# Minibinder edits against a Pseudomonadota monooxygenase

Target monooxygenase sequence: MAQLVSITLQDTNDGRMIADAIRQDNPGVETLSMPGALKLDRAGDLVIRASTVSEKLGREWDPQEIHMTMISMAGNLDEDDDYFALSWNR

Starting binder, 89 residues: SSDEEFEKLVEKVLEGLVEVFKQIKKGPSNIKLPFNPKEDFLEFVFNVVEDYAKELGIEDEEVIEEAKEFLAERIDELFDAFVEFLENN

The predicted pose of the binder on its target:
């Protein structure tokens, strides 16, 4: 059974739109709503694409902006201009 | 009264924060924090105050601001407790 990666976001307008983008691009991701927060878990890996988030927000979004919305994460980070990704290395 | 609303709001926020900490801890190990974790944590706490004020029907802006100030004055302690909880629990 693959280990879960996880990201917990603040439940703000931006956080909800980022979560929507995650659900669009990561089949099987689970969302848990908590006071002021959204926790997203996925088996194996999870990718957050700048293009998908930008479409949801209606503006350009840089993956580095996720650090302003994130509360915590679990997984090995692979970050680029086009995406923010969590995985447990192969 | 405003004192009762303040106490209820702060109590509810603290209970909610504990719930969030427990759910994060239940997830995978090796929890990592963002680039500016304390500043982001304070913003998160403020959002929780506003959410619970709305849920509790508290419209008095002075009560909401007092709750935020109370928690902000203790943010170092709250954040340290968060980090310690993740490491020990």
């Amino acid at each position: 059974m693959a280990q879960l990666v996880s990201i917990t976001l603040q439940d703000t307008n931006d956080g909800r739109m980022i979560a929507d983008a995650i659900r669009q691009d990561n089949p099987g991701v689970e969302t848990l709503s908590m006071p002021g927060a959204l926790k997203l878990d996925r088996a194996g890996d999870l990718v957050i694409r700048a293009s998908t988030v930008s479409e949801k927000l209606g503006r350009e979004w840089d993956p580095q902006e996720i650090h302003m919305t994130m509360i915590s994460m679990a997984g090995n980070l692979d970050e680029d201009d086009d995406y923010f990704a969590l995985s447990w290395n192969r | 009264s405003s004192d009762e609303e303040f106490e209820k709001l702060v109590e509810k926020v603290l209970e909610g924060l504990v719930e969030v900490f427990k759910q994060i801890k239940k997830g995978p190990s090796n929890i990592k924090l963002p680039f500016n974790p304390k500043e982001d944590f304070l913003e998160f706490v403020f959002n929780v105050v506003e959410d619970y004020a709305k849920e509790l029907g508290i419209e008095d802006e002075e009560v909401i601001e007092e709750a935020k100030e109370f928690l902000a004055e203790r943010i170092d302690e709250l954040f340290d407790a968060f980090v310690e909880f993740l490491e020990n629990n």

The binder's first helix rests on target T8, L32, M34 and P35. The following loop pairs backbones with target M73 and reaches target L4, S6, H67, M70 and A74. The second helix meets target Q10, P35, G36, M68 and I71.

All structures and outcomes here are computed predictions, with nothing measured in a lab. Each mutant is built on and compared with the incumbent, the best design so far.

## 1. G16D+P34R

Is G16D+P34R an upgrade?

Result: No, a large predicted downgrade. Binder G16 grazes target P35, and binder P34 lies against target H67 and M70. The mutant has no reliable modelled placement. Either larger, charged side chain might crowd the interface, but their effects cannot be separated.

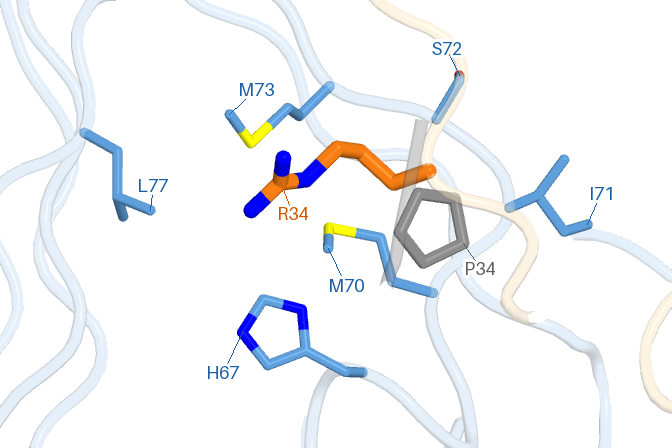
P34R near target H67, M70 and I71, with the old side chain gray, the new one orange and target residues blue. Each close-up shows one of several predicted models, with close polar atoms joined by dashes; the text follows the consensus of the predictions, so the two can differ.

## 2. N30S+N47G

Should N30S+N47G be considered a downgrade from the incumbent?

Result: Yes, a large predicted downgrade. Binder N30 only skims the target, while N47 in the second helix hydrogen-bonds to target Q10. No convincing complex emerges. Glycine cannot make that side-chain bond and may loosen the helix, though N30S could contribute.

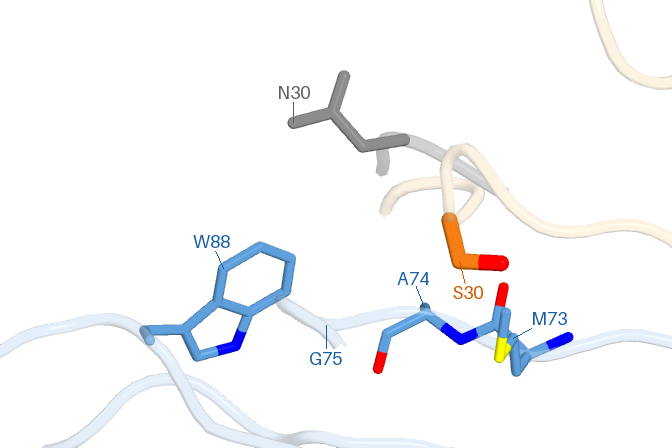
N30S, laid onto the incumbent's pose, near target M73, A74, G75 and W88.

## 3. I31F

Is I31F an improvement over the incumbent?

Result: No, it is predicted to be a long step backward. Binder loop residue I31 only brushes target S72, M73 and A74, yet phenylalanine leaves the docking uncertain. Such light contacts do not explain the loss; the ring may disturb the loop's shape.

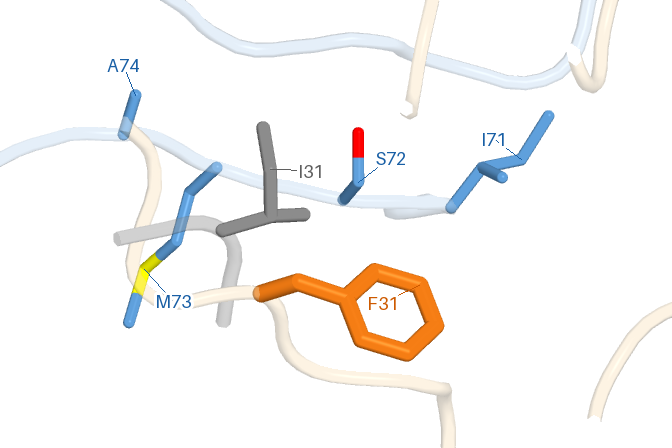
I31F beside target S72, M73 and A74.

## 4. I24Y

Is I24Y an upgrade?

Result: No, a severe downgrade in the prediction. Binder I24, in the first helix, sits against target T8. With tyrosine, the binder cannot be placed confidently, which suggests too little room for a long aromatic side chain.

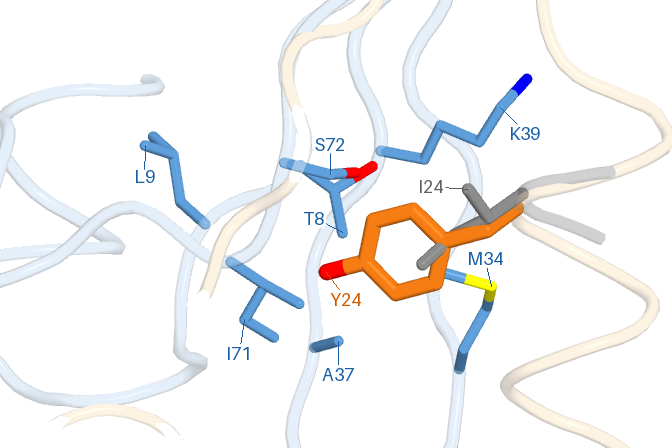
I24Y, overlaid on the incumbent's pose, near target T8, K39 and S72.

## 5. P34S

Does P34S count as a downgrade?

Result: No, essentially a lateral move as modelled. Binder P34 touches target H67 and M70; serine touches target M70 and I71 and pairs backbones with the latter. Binder F35 also shifts from target H67 to I71. Lost hydrogen bonds to target G75 and Q10 may offset the gains, and proline stays.

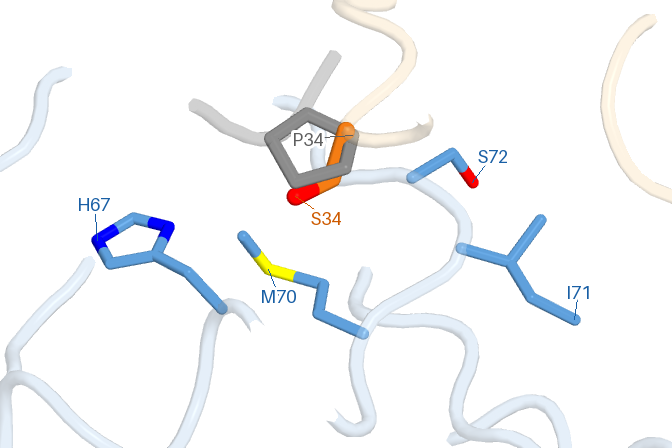
P34S beside target H67, M70 and I71.

## 6. S29L+K32E

Does S29L+K32E improve on the incumbent?

Result: No, predicted binding falls sharply. Binder S29 is peripheral, but binder K32 lies against target M73, pairs backbones with it and hydrogen-bonds to the target G75 backbone. The mutant finds no dependable pose. Reversing the charge may unsettle this pairing, although S29L is not ruled out.

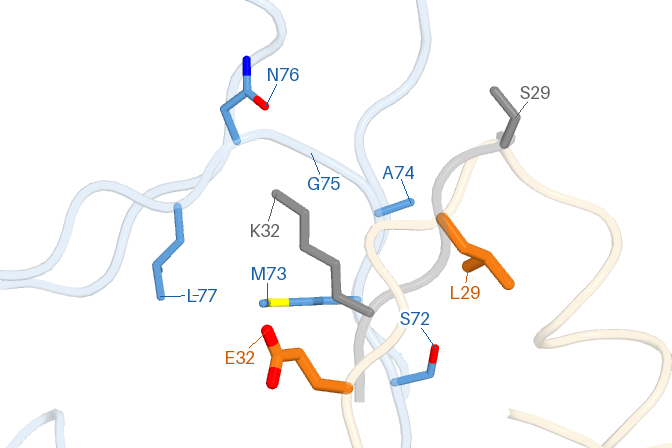
S29L+K32E near target M73, A74 and G75.

## 7. P28H+D51Y

Is P28H+D51Y an upgrade?

Result: Yes, a predicted upgrade, and both edits carry forward. In the loop, histidine keeps proline's contacts with target L4, S6 and A74. In the second helix, aspartate hardly reaches target G36, whereas tyrosine rests on target P35. Aromatic rings suit proline's nonpolar face, but neither edit is tested alone. The binder also gains contacts with target A37, K39 and I71.

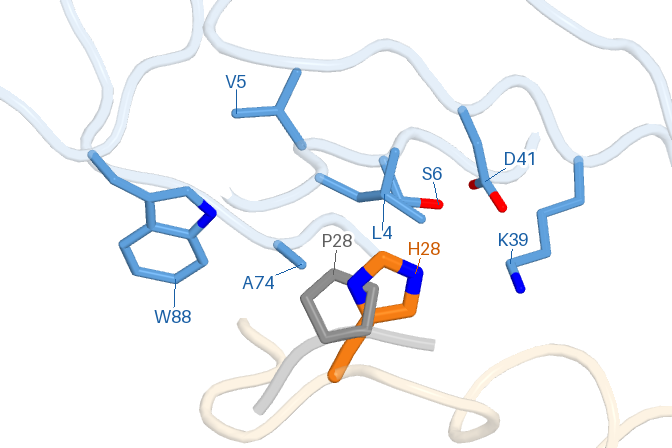
P28H beside target L4, S6 and A74.

## 8. E19Y

Should E19Y be considered a downgrade?

Result: No, a computed upgrade, making it the incumbent. Binder E19, in the first helix, has no lasting target contact, while tyrosine settles against target M34 and P35. The gain probably comes from covering more of this nonpolar patch.

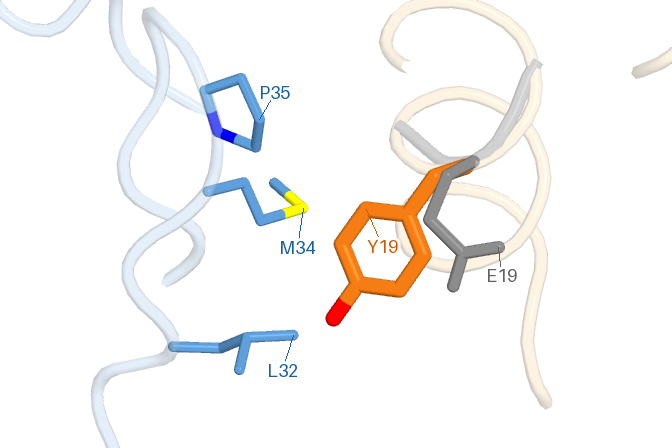
E19Y near target L32, M34 and P35.

## 9. I31P+F35Y

Is I31P+F35Y an improvement?

Result: No, a predicted step backward. Proline keeps isoleucine's light contacts, and tyrosine stays on target H67 while hydrogen-bonding to target E79. Despite new contacts with target S72, hydrogen bonds to target H67 and G75 disappear, as does packing against target A37. Proline may strain the loop, but either edit could be responsible.

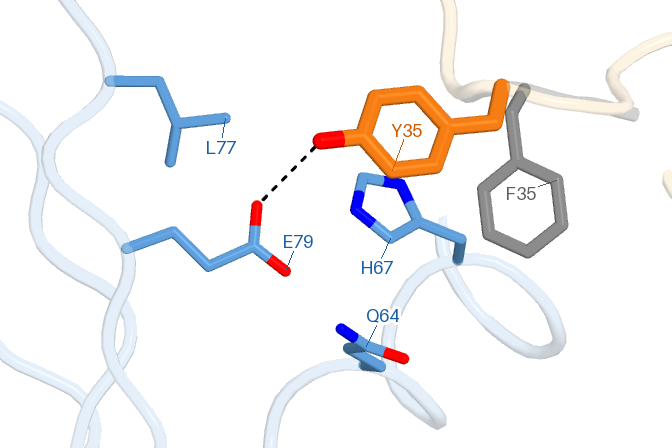
F35Y near target Q64, H67 and E79.

## 10. S29I+N47L

Is S29I+N47L an upgrade?

Result: No, a large computed downgrade. Binder S29 grazes target A74 and W88, and binder N47 hydrogen-bonds to target Q10, which leucine's side chain cannot do. The mutant's placement is unreliable. This echoes N47G, but also S29L, so either position may matter.

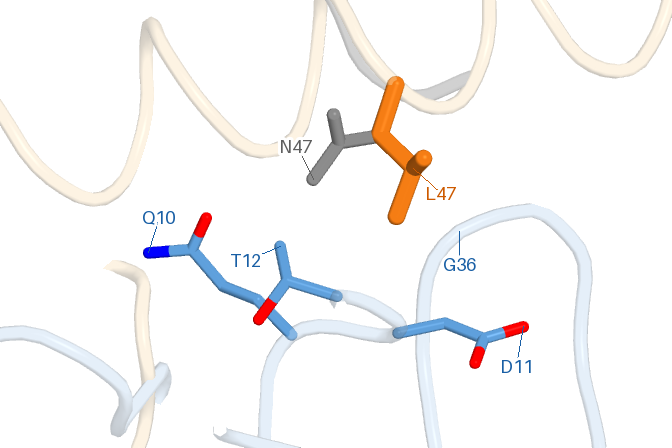
N47L, laid onto the incumbent's pose, near target Q10, D11 and T12.

## 11. F35K+D40F

Does F35K+D40F count as a downgrade?

Result: No, a predicted upgrade, and both edits are kept. In the loop, lysine preserves the contacts with target H67 and adds a hydrogen bond to target Q64. In the second helix, phenylalanine retains aspartate's contacts with target Q10 and M68. Nearby binder residues gain contacts with target I71 and Q10 but lose target A37. Lysine's long polar reach plausibly helps, though its share is unknown.

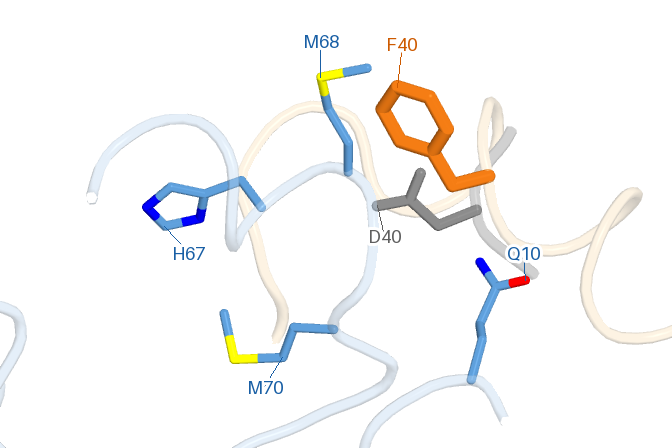
D40F beside target Q10, H67 and M68.

## 12. N30M+F40R

Does N30M+F40R improve on the incumbent?

Result: Yes, a modelled improvement, and both edits carry forward. Binder position 30 remains peripheral. Arginine stays against target M68 but loses the backbone hydrogen bond to target Q10. Binder E43 switches from touching target Q10 to hydrogen-bonding with it, while binder F44 leaves it for target A37. This reshuffling does not clearly explain the gain.

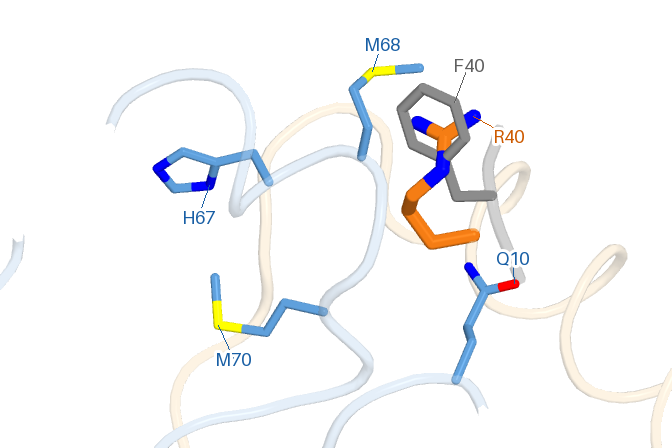
F40R beside target Q10 and M68.

## 13. Y51L+Y52W

Is Y51L+Y52W an upgrade?

Result: No, a predicted downgrade. Both replacements in the second helix touch target P35, as the tyrosines do. However, binder V48 loses that contact and binder E43 loses its hydrogen bond to target Q10. Gains elsewhere apparently fail to compensate, suggesting that shape matters around this proline.

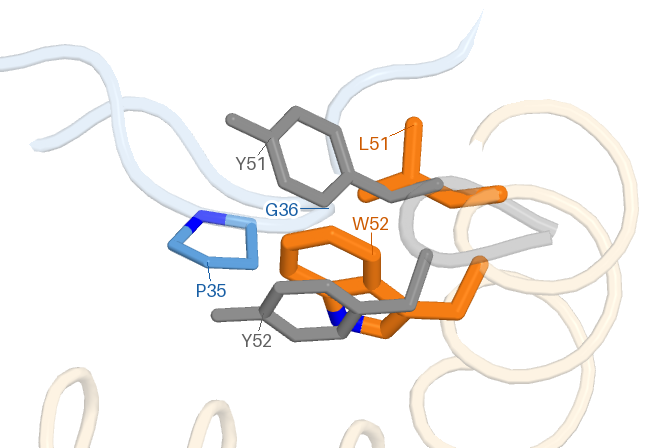
Y51L+Y52W beside target P35 and G36.

## 14. E43D

Should E43D be considered a downgrade?

Result: No, the prediction is essentially a lateral move, and glutamate stays. The shorter aspartate loses the hydrogen bond to target Q10. The backbones of binder R40 and F44 bond to that glutamine instead, which may compensate.

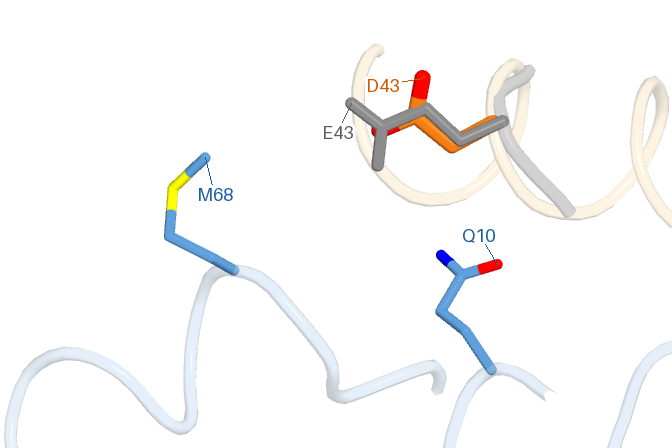
E43D near target Q10 and M68.

## 15. F44L+N89Q

Is F44L+N89Q an improvement?

Result: No, it is predicted to be on par, so the incumbent stays. Leucine keeps phenylalanine's contacts with target G36 and I71 but not A37, and hydrogen bonds rearrange around target Q10 and M68. Binder position 89 has no steady contact either way. A smaller hydrophobic side chain seems adequate at binder position 44.

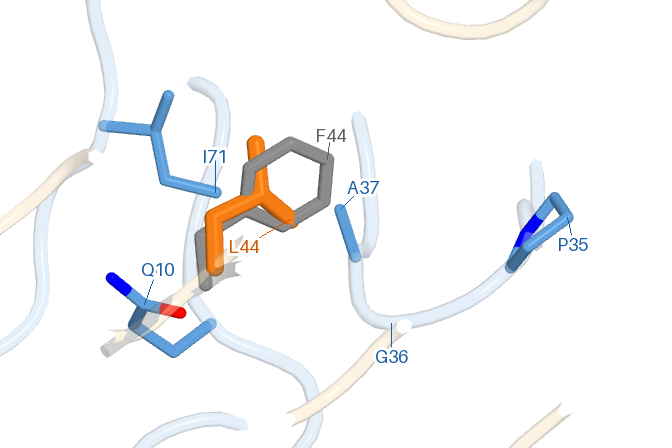
F44L near target G36, A37 and I71.

## 16. I24N+K35L

Is I24N+K35L an upgrade?

Result: No, a large predicted downgrade. Asparagine replaces packing against target T8 with hydrogen bonds to target T8 and S72. Leucine holds target H67 but loses target Q64. Burying an amide may cost more than its bonds repay, and the missing lysine bond could add to the loss.

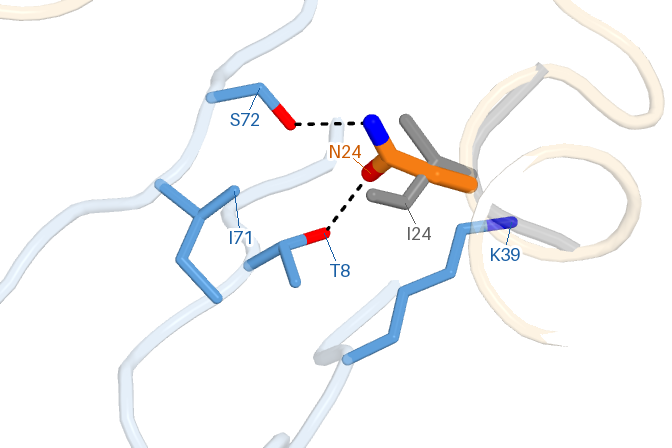
I24N beside target T8 and S72.

## The best design

Mutant 12 ranks best, with a confidently modelled interface and far better predicted binding than the start. It carries E19Y+P28H+N30M+F35K+D40R+D51Y.

Final sequence: SSDEEFEKLVEKVLEGLVYVFKQIKKGHSMIKLPKNPKERFLEFVFNVVEYYAKELGIEDEEVIEEAKEFLAERIDELFDAFVEFLENN

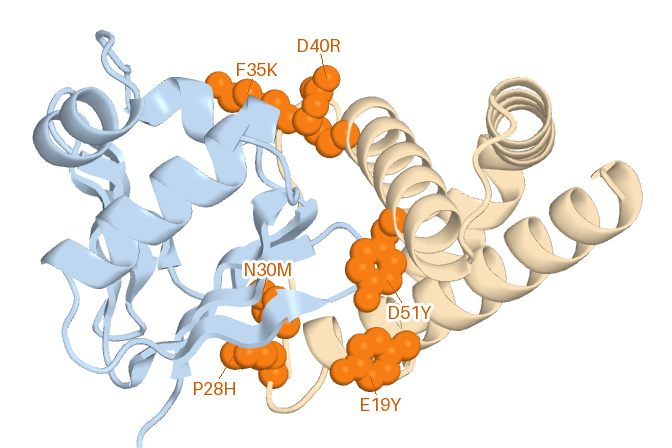
The final complex, with the target pale blue, the binder pale orange and side chains that differ from the start as orange spheres.

## What this target wants

The predictions favor nonpolar cover over target M34 and P35, supplied by binder tyrosines 19, 51 and 52 and valines 20 and 48. Only Y19 has its benefit isolated. Against target T8, they favor binder I24, compact and hydrophobic, over a bulky ring and probably over a polar amide.

In the binder loop, they favor H28 against target L4, S6 and A74, K32 along target M73 and G75, and K35 reaching target Q64, all on evidence from paired edits. In the second helix, they favor polar N47 facing target Q10, R40 against target M68, and a hydrophobic residue at 44.

Binder positions 34, 43 and 44 tolerate the smaller side chains tried. The predictions disfavor phenylalanine at binder position 31 and, less certainly, proline there, charge at 16 or 34, bulky hydrophobic residues at 29, charge reversal at 32 and removing the amide at 47. Extra hydrogen bonds alone do not guarantee better predicted binding.